# Designing a minibinder for an ESAT-6-like protein

The target is an ESAT-6-like protein from Actinomycetes.

Target sequence: MSSPIKVTFSQLAATQDQVRSTVSNINTQLADLKSYLNPLVQTWSGAAAENYNAAQAQWDRAAEDLNAVLSAIGNALGSANEGYQATEKSNASRW

Starting binder sequence: SSELEREFLRMLGEAIEAVGDDEIALEFLAKMKEVAENVKGNPSLMRTFTLIAKIVKDAYEEQ

Predicted complex (target, then binder):
Amino acid sequence: MSSPIKVTFSQLAATQDQVRSTVSNINTQLADLKSYLNPLVQTWSGAAAENYNAAQAQWDRAAEDLNAVLSAIGNALGSANEGYQATEKSNASRW
Amino acid sequence: SSELEREFLRMLGEAIEAVGDDEIALEFLAKMKEVAENVKGNPSLMRTFTLIAKIVKDAYEEQ
Repeated sequence: MSSPIKVTFSQLAATQDQVRSTVSNINTQLADLKSYLNPLVQTWSGAAAENYNAAQAQWDRAAEDLNAVLSAIGNALGSANEGYQATEKSNASRW
Repeated sequence: SSELEREFLRMLGEAIEAVGDDEIALEFLAKMKEVAENVKGNPSLMRTFTLIAKIVKDAYEEQ
């Protein structure tokens, strides 16, 4: 017989794991995508190659921002879960 | 959002047409489409992928 507190705690932990898994999967997909593109760029010259170099900076910044946001969300969920657990234990002992 | 996704798919289609039968380019564009589906909630990455599709299209139209 589980209490609502245990179910909520499990949901917070699962969400944190999902955020971490999402960050890892996206990083892998972006790296793979670049590895597919690099041979093509080697055949380009002039403006196309220069445009890709500028776009690569934008790509890297967007990925960095995403990873920072996802990491911050994951850390906040972990902190909230730990605080929630401590609070629920205190309330449960208030008889 | 859906507007960014629609613009990406439009530019992707133009890039696919531009690269013709270049199998390596076609494989990249297909892979980018798959990754875009996983990040379509991120406006910055979607705009970046649209820009990449345009650059690929332009590279093949300039040759």

Every structure and outcome here is a model's prediction, not a laboratory measurement.

## Mutant 1

The starting binder is the first template, meaning the best design so far. What do the replacements L51→I and I52→L in its helix 3 do?

Result: The pair is predicted to be deleterious. Binder L51 rests against target A55, whereas isoleucine only grazes target A55 and Q58. Binder position 52 still meets target Y52 and W59, and binder K31 gains a salt bridge to target D32. Both replacements merely move a branch point, so side-chain shape probably matters.

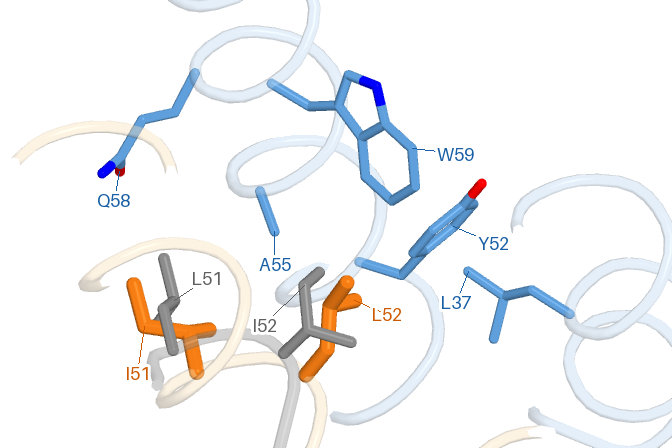
Binder L51→I and I52→L near target Y52, A55, Q58 and W59, with old side chains gray, new ones orange and target residues blue. Here and below, any dashes link polar atoms that lie close in one sampled model; a bond that most other predictions lack is treated as absent in the text.

## Mutant 2

How does the binder fare with E27→R in helix 2, plus S44→A and L45→S in helix 3?

Result: The combination is predicted to be neutral, and the template stays. Binder R27 hydrogen-bonds to target Y36, which glutamate hardly reaches, and binder position 44 stays against target A62. Serine gives up most of binder L45's contact with target A62 and L66, but binder V39 now meets target L66 and binder N42 hydrogen-bonds to target D65. Gains and losses may cancel.

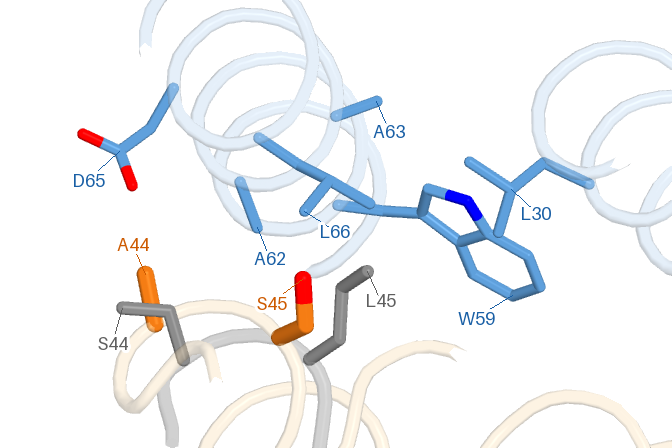
Binder S44→A and L45→S near target A62, D65 and L66.

## Mutant 3

What follows from E27→K in binder helix 2 and F49→L in helix 3?

Result: The predicted effect is negative. Binder F49 lies against target L30, L33 and W59, while leucine only brushes L33. Binder position 27 loses just a faint contact with target Y36, so the likelier cause is removing the aromatic ring from a hydrophobic patch.

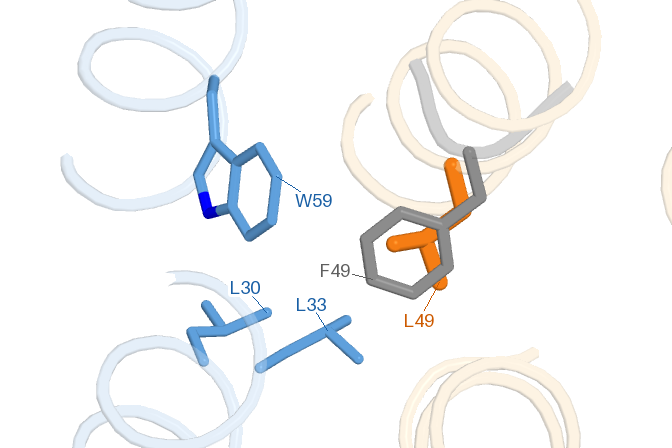
Binder F49→L beside target L30, L33 and W59.

## Mutant 4

What if F49→L comes with M32→I and N38→E in binder helix 2?

Result: This mutant is far less likely to bind, by the model, and cannot be placed reliably on the target. In the template, binder M32 and F49 both meet target L33, and binder N38 hydrogen-bonds to target Q29. Altering helix 2 may compound the loss of the ring.

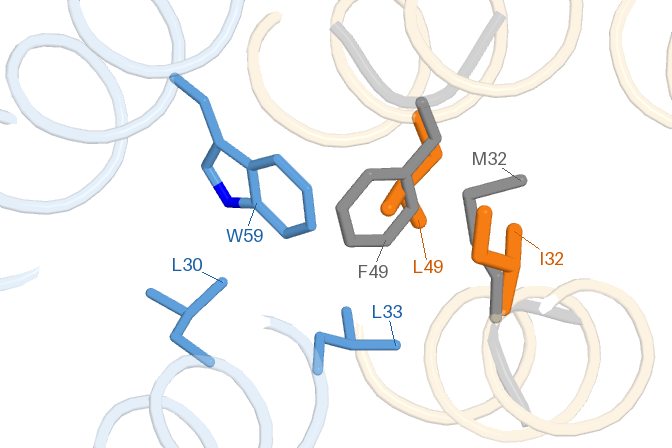
Binder M32→I and F49→L near target L30, L33 and W59.

## Mutant 5

What is the effect of D22→V in a binder loop and T48→N in helix 3?

Result: The pair is predicted to be strongly deleterious. In the template, binder D22 only skims target L40, while binder T48 hydrogen-bonds to target Q58 and touches target W59. Asparagine's longer polar side chain may fit badly there, but no dependable complex emerges to separate the two replacements.

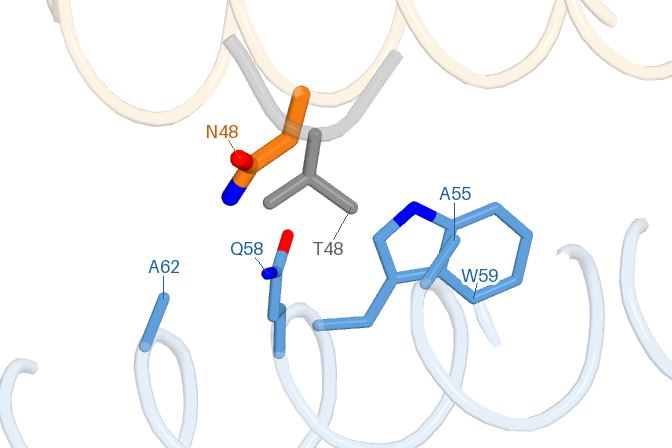
Binder T48→N among target A55, Q58, W59 and A62.

## Mutant 6

How does the binder respond to K31→R in helix 2, with L45→K and L51→Y in helix 3?

Result: The predicted effect is large and negative, leaving the binding geometry uncertain. In the template, binder K31 lies along target L33 and Y36, binder L45 meets target A62 and L66, and binder L51 covers target A55. Since serine can be tolerated at position 45, lysine's charge or length may matter more than losing leucine. Tyrosine's bulk could also contribute.

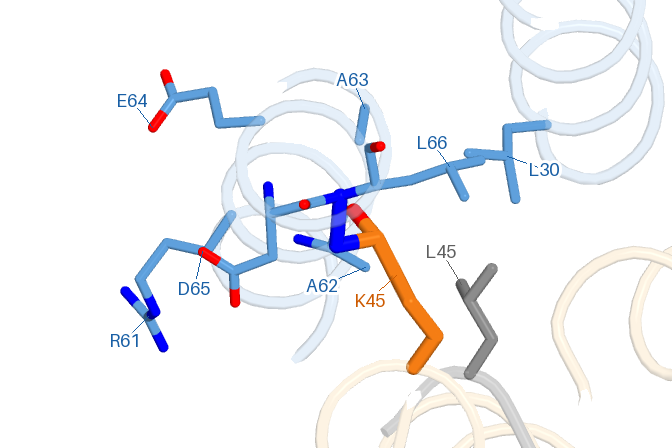
Binder L45→K near target A62, D65 and L66.

## Mutant 7

What happens with K31→A, N38→M and V39→D, all in binder helix 2?

Result: By the model, binding becomes much less likely, with no clear docked arrangement. Alanine shortens the side chain lying on target L33 and Y36, and methionine removes the amide that can hydrogen-bond to target Q29. Aspartate puts a charge where valine meets the hydrophobic target I26. Any of these could be responsible.

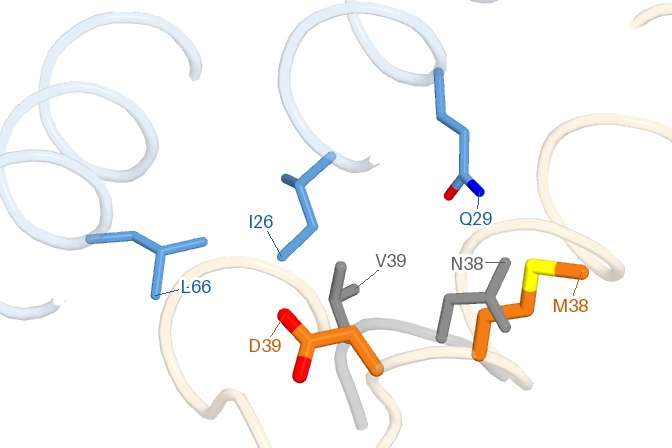
Binder N38→M and V39→D, overlaid on the template's pose, near target I26, Q29 and L66.

## Mutant 8

What do L26→K and M32→L in binder helix 2 do alongside I55→V in helix 3?

Result: They are predicted to be deleterious. Binder position 26 has no lasting target contact either way, binder L32 still meets target L33, and binder V55 retains target W44, N51 and Y52. Elsewhere, binder F28 loses target L40, while binder I52 and Y60 gain target A55 and W44, respectively. These mixed shifts do not clearly explain the outcome.

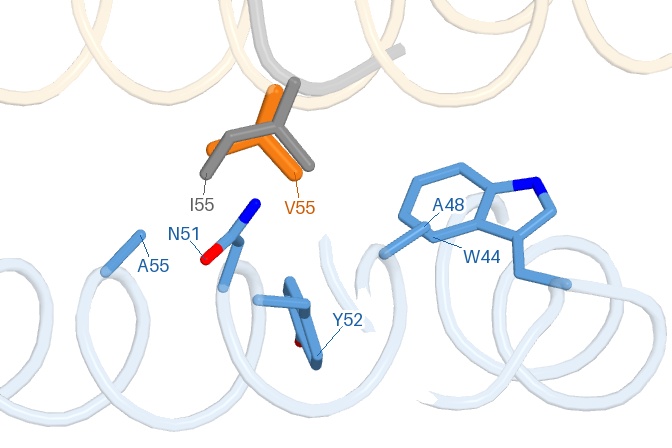
Binder I55→V beside target W44, N51 and Y52.

## Mutant 9

How does K31→I in binder helix 2 combine with F49→M and I52→L in helix 3?

Result: The predicted effect is strongly negative, and the mutant's placement is unreliable. In the template, binder F49 and I52 both contact target W59, while binder K31 and F49 share target L33. All the new side chains are hydrophobic, which suggests that this surface needs particular shapes as well as nonpolar character.

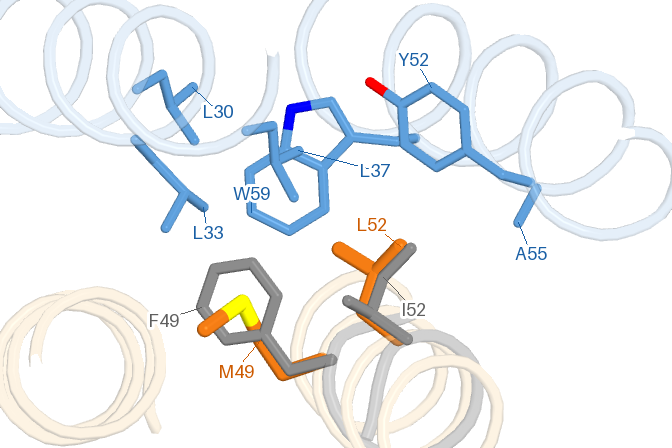
Binder F49→M and I52→L near target L30, L33, Y52 and W59.

## Mutant 10

What comes of A25→N and F28→M in binder helix 2, with L51→K in helix 3?

Result: This set is predicted to be highly deleterious, with no trustworthy complex. In the template, binder F28 spans target L33, Y36, L37 and L40, and binder A25 and L51 meet target L40 and A55, respectively. Losing a broad ring while making nonpolar contact sites polar plausibly undermines both helices' packing.

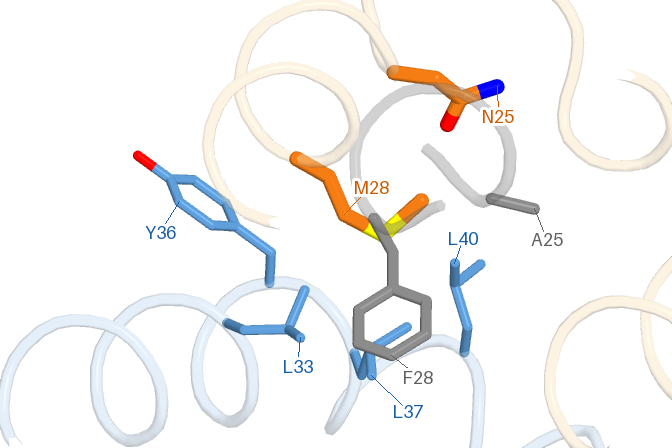
Binder A25→N and F28→M near target L33, Y36, L37 and L40.

## Mutant 11

What if binder helix 3 carries L51→N and I55→V?

Result: The mutant is less likely to bind, by the model. Binder position 51 trades its packing against target A55 for a hydrogen bond to target Q58. Binder V55 keeps target W44, N51 and Y52, and binder I52 picks up target A55. The new bond apparently does not repay the reduced hydrophobic surface.

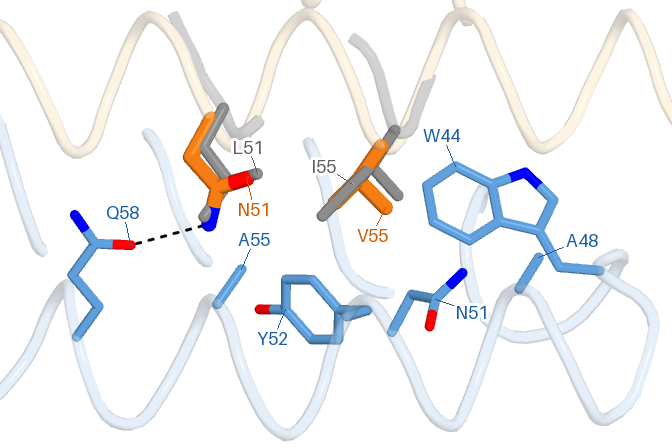
Binder L51→N and I55→V near target W44, Y52, A55 and Q58.

## Mutant 12

How do L45→F and L51→I in helix 3 affect the binder?

Result: The predicted effect is sharply negative, and no convincing pose remains. In the template, binder L45 fits against target A62 and L66, and binder L51 against target A55. L51→I also appears in mutant 1, a milder loss, so crowding by phenylalanine is a reasonable suspicion, though it is not tested alone.

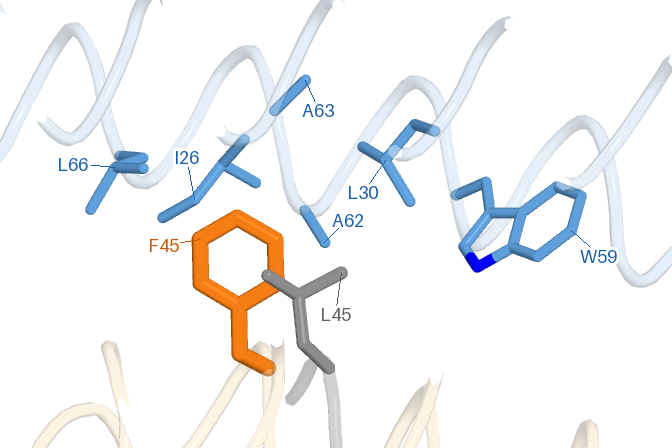
Binder L45→F near target L30, W59, A62 and L66.

## Mutant 13

What is the effect of I24→K in binder helix 2, with T48→S and K54→R in helix 3?

Result: The trio is predicted to be beneficial, and this mutant becomes the template. Binder K24 keeps only a trace of isoleucine's contact with target L40. Binder S48 stays against target W59 but loses target Q58, hydrogen bond included. Binder position 54 makes no stable target contact before or after. The contacts do not explain the gain, but they suggest that the Q58 bond is dispensable.

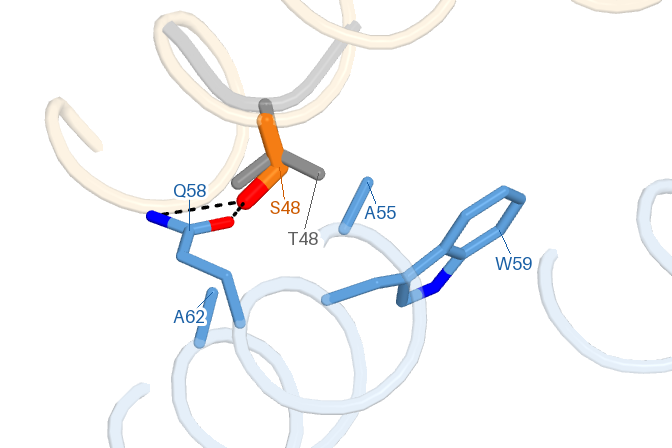
Binder T48→S among target A55, Q58, W59 and A62.

## Mutant 14

On this template, what do K24→L in helix 2 and I52→F and A59→I in helix 3 do?

Result: They make binding far less likely, by the model, which cannot settle on a complex. In the template, binder K24 grazes target L40, binder I52 meets target Y52 and W59, and binder A59 meets target W44. Because the starting binder accommodates a hydrophobic residue at 24, extra bulk against the target's aromatic rings seems the likelier problem.

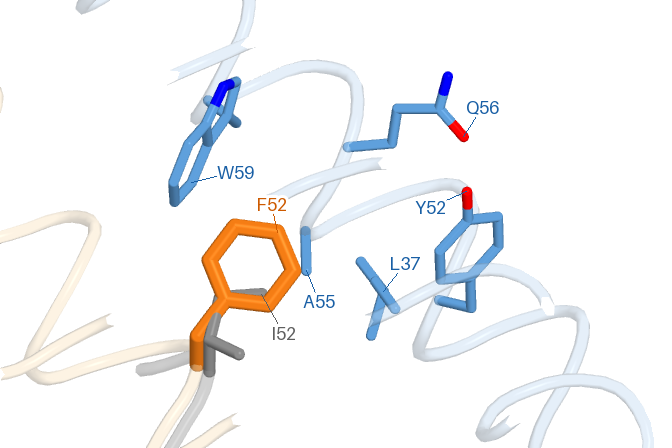
Binder I52→F near target L37, Y52 and W59.

## Mutant 15

What happens with M32→Q in binder helix 2 and N42→S in the following loop?

Result: The predicted effect is positive, and both replacements join the template. Binder Q32 lies against target L33 as methionine does, presumably through its nonpolar stem. Binder S42 settles against target L66, which asparagine scarcely contacts, and binder L45 gains target A63. A smaller loop residue may allow a closer fit, although neither replacement can be credited alone.

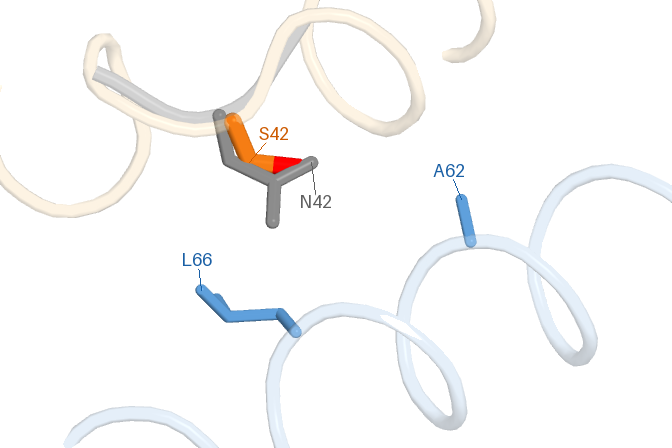
Binder N42→S beside target A62 and L66.

## Mutant 16

How does the updated template respond to V35→A and V39→E in helix 2, with A59→L in helix 3?

Result: These replacements are predicted to be severely deleterious, leaving no reliable interface. In the template, binder V35 meets target Q29 and L33, binder V39 lightly touches target I26 and L66, and binder A59 meets target W44. As in mutants 7 and 14, a charge at 39 or bulk at 59 may fit poorly, and trimming V35 could leave a gap.

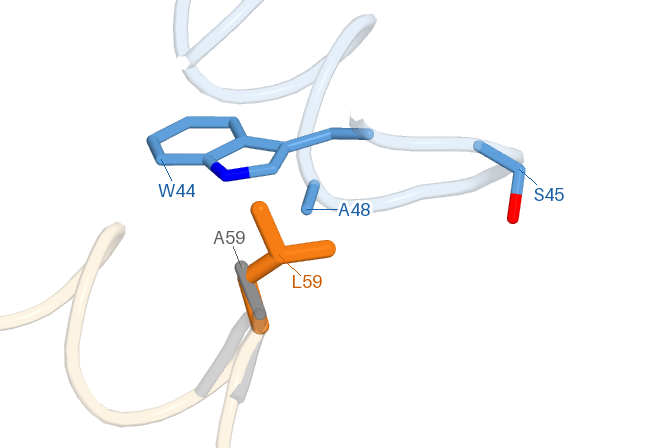
Binder A59→L, overlaid on the template's pose, near target W44, S45 and A48.

## The resulting design

The best design is mutant 15, which carries I24→K, M32→Q, N42→S, T48→S and K54→R. By the model, it is far more likely to bind than the starting design, and its interface is predicted with confidence.

Final binder sequence: SSELEREFLRMLGEAIEAVGDDEKALEFLAKQKEVAENVKGSPSLMRSFTLIARIVKDAYEEQ

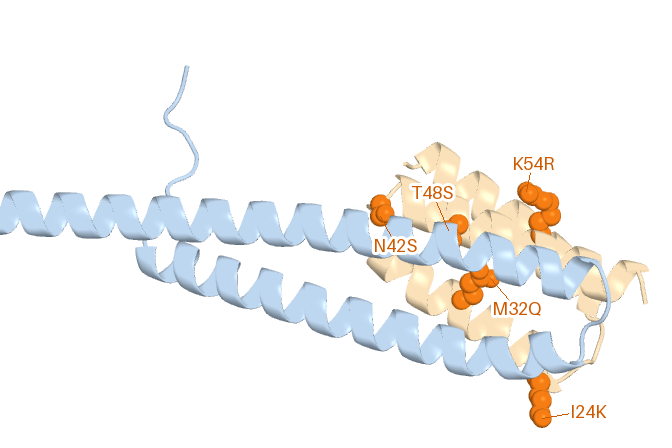
The whole final complex, with the target pale blue, the binder pale orange and side chains that differ from the start as orange spheres.

## What this target wants from a binder

The predictions favor two helices presenting a closely fitted hydrophobic face. Binder F28 covers target L33, Y36, L37 and L40, while binder F49 covers target L30, L33 and W59. Aliphatic binder residues extend this surface: V35 on target L33, L51 on target A55, I52 on target Y52 and W59, and I55 on target W44 and Y52. Binder N38 adds a hydrogen bond to target Q29.

Around this core, the favored design has small side chains: alanine at binder positions 25 and 59, and serine at 42 and 48. Glutamine suits position 32, and position 45 keeps leucine, though serine is tolerated in one combination.

The predictions disfavor mutants that remove either core phenylalanine, reshape binder positions 51, 52 or 55, enlarge 45 or 59, or put a charge at 39 or 45. Because every mutant combines replacements, these preferences for single positions remain inferences.